Substitutions in a nanobody modelled against a DUF2505 protein

The target was a DUF2505 domain-containing protein from Nocardioidaceae.

Target sequence: MSRRIKHELTYDAPLAAVAAMLGDPAFREEVCERQHVLRQTVSVTPAGAGKEVVVDQVQAATGIPSFAKKFVGDEINIVQKEIWTDAERGDIYVTIPGKPGDMKGTVRLEESGGRTTETVSLEIKVGIPLVGGKIEGLIGDLLLKALQRENEVGRDYLSR

Starting nanobody, numbered sequentially along the chain: QVQLQESGGGLVQAGGSLRLSCAASGNTFSIPAMGWYRQAPGKERELVAGILDKELPDYADSVKGRFTISRDNAKNTVYLQMNSLKPEDTAVYYCAVARPRSDSGRGFELYWGQGTQVTVSS

All structures and effects on binding described here were computed predictions, and none was measured in a laboratory.

The first mutant carried Leu110Tyr in CDR3, where the leucine rested against target Pro129 and Leu130. It underperformed in silico against the starting design, which remained the reference, meaning the best design so far. The mutant could not be placed reliably on the target, so its contacts were unknown. A larger, more polar ring may have fitted poorly beside this hydrophobic loop.

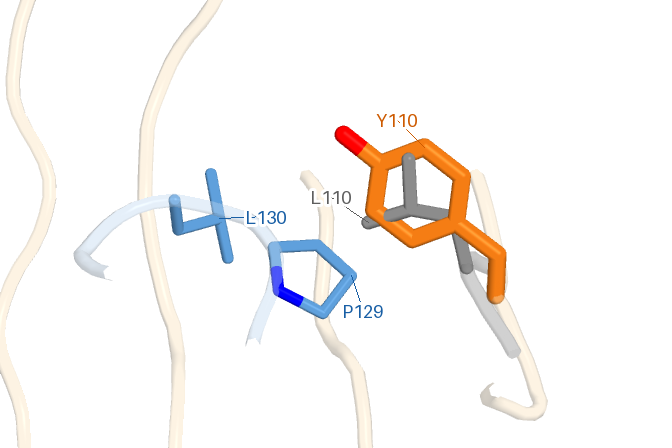
Leu110Tyr overlaid on the reference pose, with the old side chain in gray, the new one in orange, and target Pro129 and Leu130 in blue. Only one of the repeated predictions is pictured each time, with dashes for its possible hydrogen bonds; only those that persist from model to model count as bonds in the text.

Asp53Ala removed a CDR2 carboxylate that lay against target Lys70 and formed a salt bridge with it. The substitution was predicted to be tolerated, with no clear change, and was not carried forward. Alanine only grazed target Phe67. The salt bridge probably contributed little, as is common when charged groups can interact with water instead.

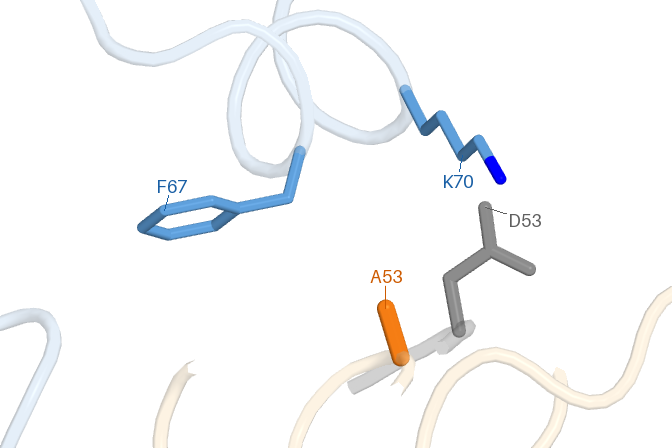
Asp53Ala with target Phe67 and Lys70.

Pro57Thr altered a CDR2 residue in marginal contact with target Lys134. It was expected to enhance affinity, and the mutant became the reference. Threonine made the same faint contact, so its direct interactions did not explain the gain. Replacing proline frees the backbone and restores an amide hydrogen, which may have helped neighbouring residues settle against the target.

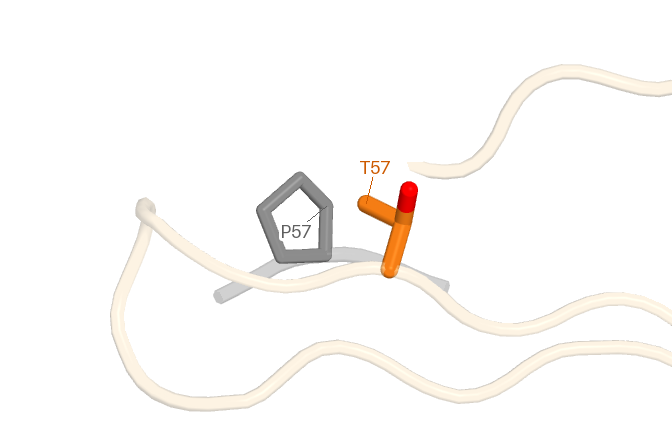
Pro57Thr, with no target residue near enough to be drawn.

Asp53Glu and Glu55Pro were combined in CDR2, where Asp53 paired with target Lys70 and Glu55 formed a hydrogen bond to target Ser66. The result was a predicted loss, and the reference was kept. Glu53 preserved the salt bridge, but Pro55 made no consistent contact, and binder Leu56 separated from target Ile135. The missing hydrogen bond and a constrained backbone were plausible causes, although neither substitution was tested alone.

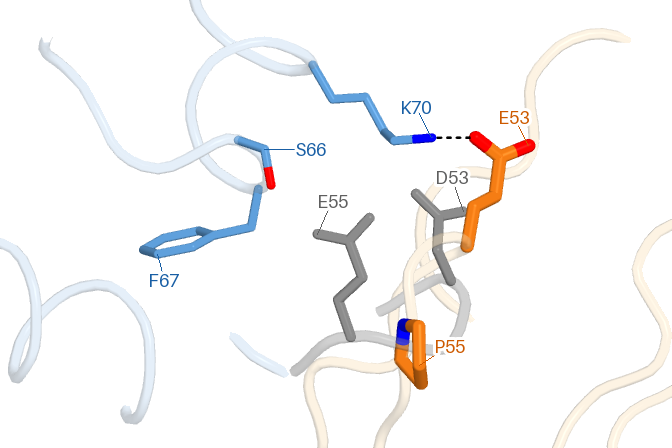
Asp53Glu and Glu55Pro with target Ser66, Phe67 and Lys70.

The next mutant paired Leu52Ile with Asp58Asn, both in CDR2. Leu52 sat against target Phe67, Phe71 and Val131, while Asp58 lay along target Lys134 and hydrogen-bonded to its backbone. The pair was expected to reduce affinity and was dropped. Ile52 kept target Phe71 and Val131 but lost Phe67. Asn58 contacted target Val131 and Lys134, with its hydrogen bond now directed to the backbone of target Leu130. Either the altered branching at position 52 or the loss of negative charge beside a lysine could have been responsible.

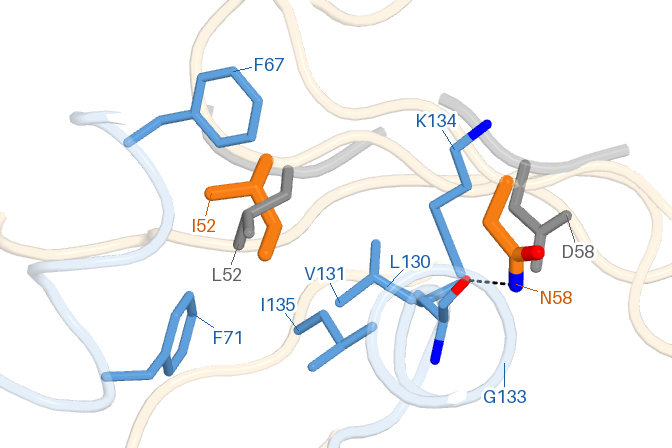
Leu52Ile and Asp58Asn with target Phe67, Phe71, Leu130, Val131 and Lys134.

In CDR1, Ala33Gly and Met34Phe changed an alanine that abutted target Leu130 and a methionine that only brushed it. Together they were predicted to be severely damaging, and neither was retained. No dependable binding arrangement emerged. Glycine removed a contacting methyl group, and phenylalanine may have disturbed a position that usually points into the nanobody core.

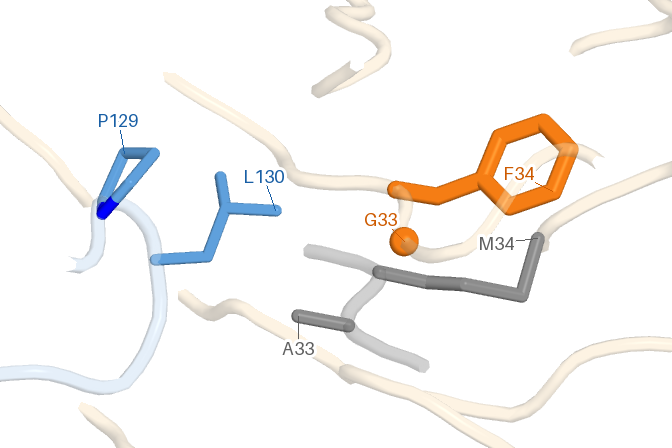
Ala33Gly and Met34Phe with target Pro129 and Leu130.

Leu56Gln in CDR2 was tested with Val97Ile in CDR3. Leu56 lay among target Phe67, Lys134 and Ile135, whereas Val97 scarcely reached target Leu130. A large predicted loss followed, leaving the reference unchanged. The complex was too uncertain for contacts to be assigned. A polar amide probably suited the largely hydrophobic surroundings of position 56 poorly, though added bulk at position 97 may also have mattered.

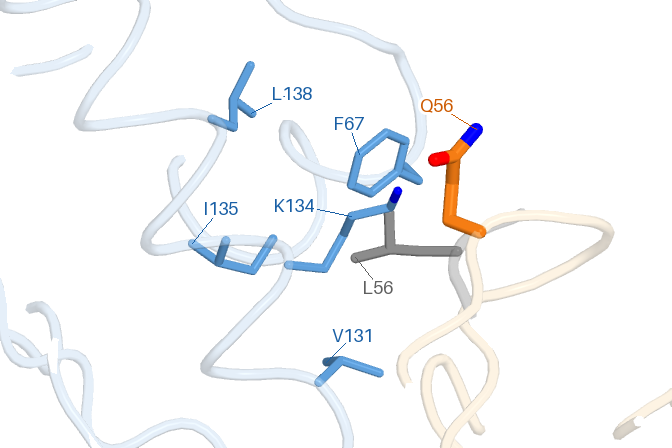
Leu56Gln with target Phe67, Val131, Lys134, Ile135 and Leu138.

Gly35Phe in CDR1 and Gly50Ser in CDR2 replaced two glycines in light contact with target Leu130, with Gly50 also skimming target Val131. The mutant underperformed greatly in silico and was set aside. Its position on the target could not be established. The absence of side chains at these sites may have left a hollow for the target loop, which the new residues would have partly filled.

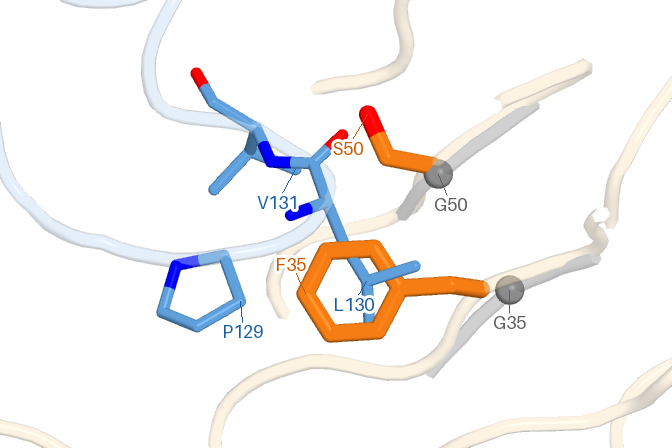
Gly35Phe and Gly50Ser overlaid on the reference pose, with target Pro129, Leu130 and Val131.

Leu56Tyr was combined with Arg106Gly. The CDR2 leucine contacted target Phe67, Lys134 and Ile135, and the CDR3 arginine leaned on target Gly98. This combination was expected to reduce affinity sharply and was not kept. Tyr56 exchanged target Ile135 for Pro65, while Gly106 only grazed target Gly98 and Pro100. Binder Glu55 lost its hydrogen bond to target Ser66. Elsewhere, binder Tyr37 gained a hydrogen bond to the backbone of target Leu130, binder Ala96 met the same leucine, and binder Pro100 reached target Phe71. These additions apparently could not offset a poorer fit at position 56, removal of the arginine, or both.

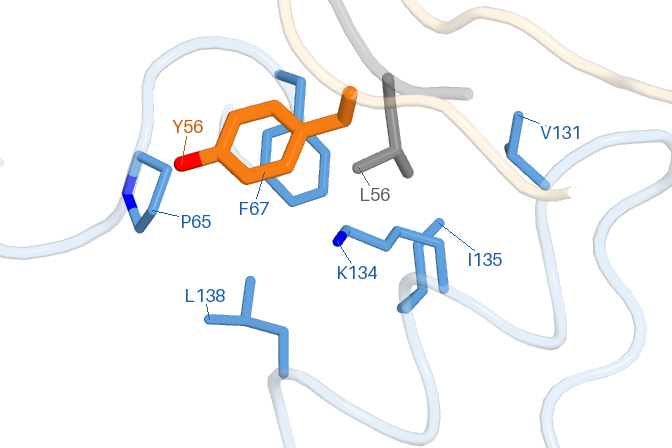
Leu56Tyr with target Pro65, Phe67, Lys134 and Ile135.

Gly35Val in CDR1 and Val97Thr in CDR3 changed two residues at the fringe of target Leu130. They were predicted to be highly damaging, so the reference stood. No trustworthy model of the complex was obtained. As with phenylalanine, valine at position 35 may have crowded the target leucine. However, positions 35 and 97 were each changed only in double mutants, so their separate effects remained unresolved.

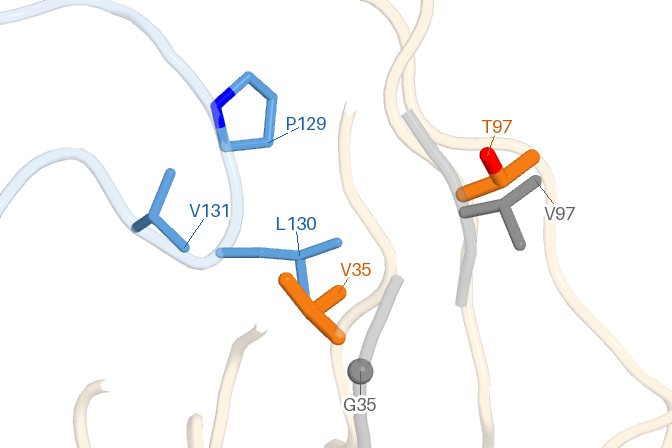
Gly35Val and Val97Thr overlaid on the reference pose, with target Pro129, Leu130 and Val131.

Ala33Thr in CDR1 was paired with Ser104Asp in CDR3. The alanine adjoined target Leu130, and the serine had no persistent partner on the target. The pair was predicted to be advantageous, and both substitutions joined Thr57 in the reference. Thr33 lightly touched target Ile128 through Val131, and Asp104 made no lasting contact. Elsewhere, binder Ala96 closed against target Leu130, and binder Arg106 formed a salt bridge with target Asp102. The benefit may therefore have come indirectly from repositioned loops, and it could not be assigned to either substitution.

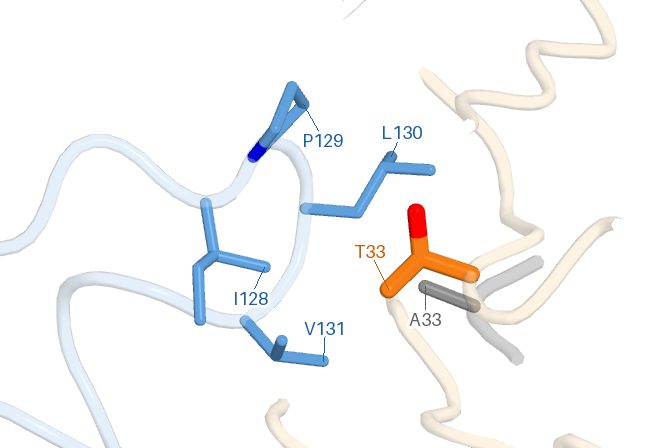
Ala33Thr with target Ile128, Pro129, Leu130 and Val131.

Thr33Ala was then tested with Leu52Tyr. In the reference, Thr33 skimmed target Ile128 through Val131, and Leu52 contacted target Phe71 and Val131. The outcome was a substantial predicted loss, and the mutant was discarded. Ala33 brushed target Pro129 and Leu130, while Tyr52 spread across target Phe67, Phe71, Ile128 and Val131. However, binder Ala96 drew away from target Leu130, and binder Arg106 lost both its salt bridge to target Asp102 and a hydrogen bond to the backbone of target Lys99. The bulky ring may have shifted the nanobody, or the reversion may have undone the preceding adjustment.

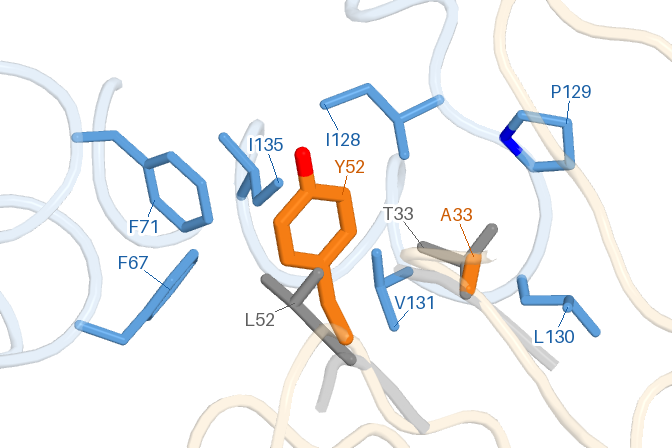
Thr33Ala and Leu52Tyr with target Phe67, Phe71 and Ile128 through Val131.

Thr33Asn and Thr57Pro replaced two threonines with only glancing contacts, the first with target Ile128 through Val131 and the second with target Lys134. The mutant underperformed by a wide margin in silico, and both threonines stayed. Asn33 hydrogen-bonded to the backbone of target Pro129 and met target Leu130, but binder Leu56 lost target Ile135 and binder Ala96 lost target Leu130. Restoring proline probably contributed, given the earlier single substitution at position 57, although asparagine may have added its own cost.

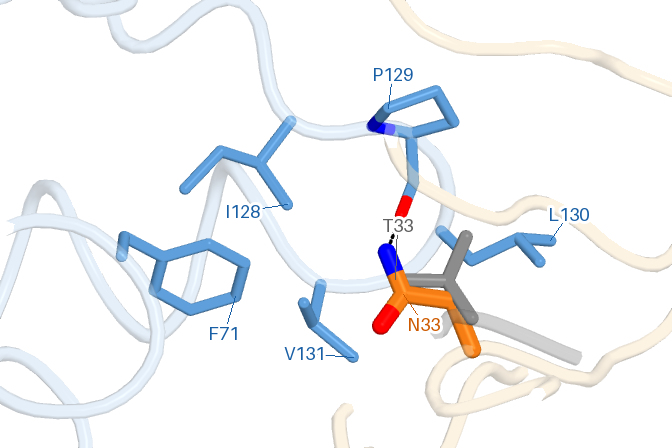
Thr33Asn with target Phe71 and Ile128 through Val131.

Ser30Gly changed a CDR1 residue that had no regular contact with the target. It was predicted to be essentially neutral and was not adopted. Glycine likewise found no partner, suggesting that this position mattered little to the interface.

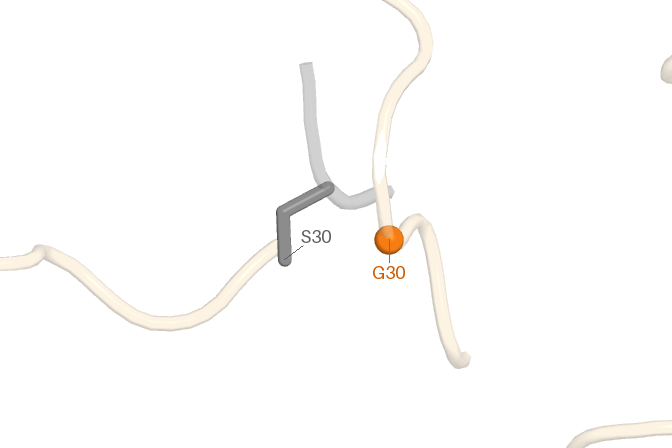
Ser30Gly, with no target residue close enough to appear.

Thr57Val in CDR2 was combined with Ala96Gly in CDR3. Thr57 just reached target Lys134, while Ala96 rested against target Leu130. The pair was expected to reduce affinity, and the reference was retained. Val57 kept the faint lysine contact, and Gly96 only grazed target Leu130, although binder Thr33 moved more firmly against target Leu130 and Val131. Losing the methyl group beside the target leucine, or the hydroxyl at position 57, could have accounted for the result.

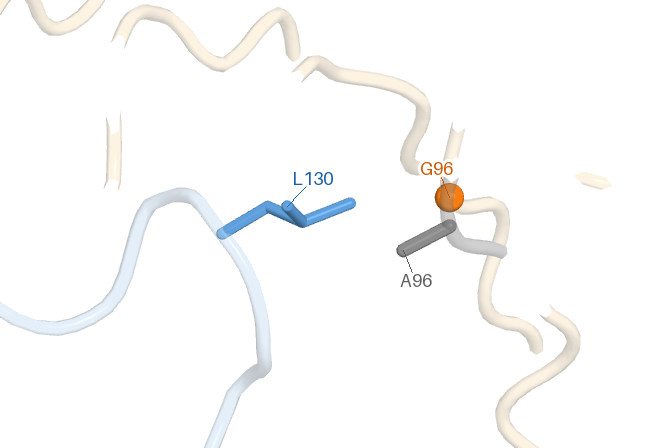
Ala96Gly with target Leu130.

Pro32Leu in CDR1 was tested with Gly105Leu in CDR3. The proline had no stable target contact, and the glycine lightly touched target Gly98 and Pro100. This gave a predicted gain, and the mutant became the reference. Leu32 brushed target Ile128, and Leu105 settled against target Phe71 and Pro100. Binder Thr33 gained a hydrogen bond to the backbone of target Pro129 and closer contact with target Leu130 and Val131, while binder Phe108 lost target Pro100. Greater burial of hydrophobic surface and a less constrained CDR1 were both plausible explanations, and the two substitutions were not separated.

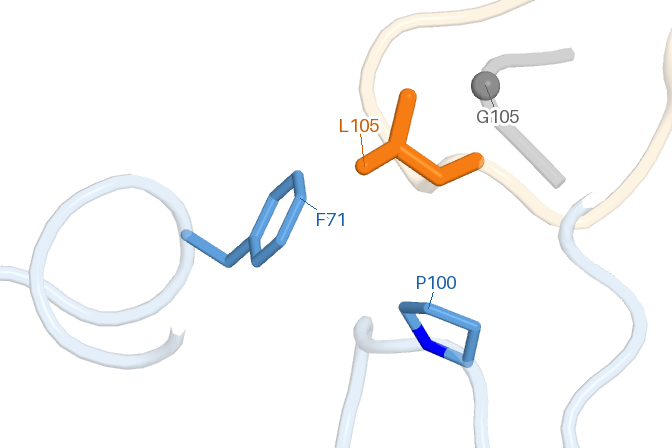
Gly105Leu with target Phe71 and Pro100, with the earlier nanobody overlaid on the new pose.

This mutant was the best design overall, carrying Pro32Leu, Ala33Thr, Pro57Thr, Ser104Asp and Gly105Leu. It far outperformed the starting nanobody in silico, and its interface was predicted with moderate confidence.

Final sequence: QVQLQESGGGLVQAGGSLRLSCAASGNTFSILTMGWYRQAPGKERELVAGILDKELTDYADSVKGRFTISRDNAKNTVYLQMNSLKPEDTAVYYCAVARPRSDDLRGFELYWGQGTQVTVSS

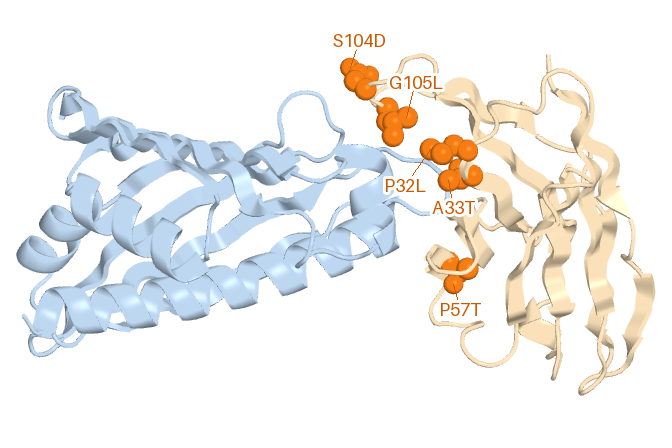
The whole final complex, with the target in pale blue, the nanobody in pale orange, and side chains that differ from the start as orange spheres.

Overall, the predictions favored a close, mostly hydrophobic enclosure for the target loop from Ile128 to Val131. Binder Thr33, together with framework Tyr37 and Leu47, surrounded target Leu130, while binder Ala98 and Phe108 covered target Pro129. The preferred designs kept glycines at binder positions 35 and 50 and alanine at 96, apparently leaving suitable room for that loop. Leucines at binder positions 52, 56 and 105 suited the adjoining surface formed by target Phe67, Phe71, Pro100 and Ile135.

The favored polar contacts linked binder Glu55 to target Ser66, binder Asp58 to target Lys134, and binder Arg106 to target Lys99 and Asp102, whereas the salt bridge from binder Asp53 appeared dispensable. Single substitutions in the binder supported threonine over proline at 57 and leucine over tyrosine at 110. With the lesser certainty of paired substitutions, the predictions argued against side chains at 35 and 50, proline at 55, glycine at 33, 96 or 106, and bulkier, more polar or differently branched replacements for Leu52 and Leu56.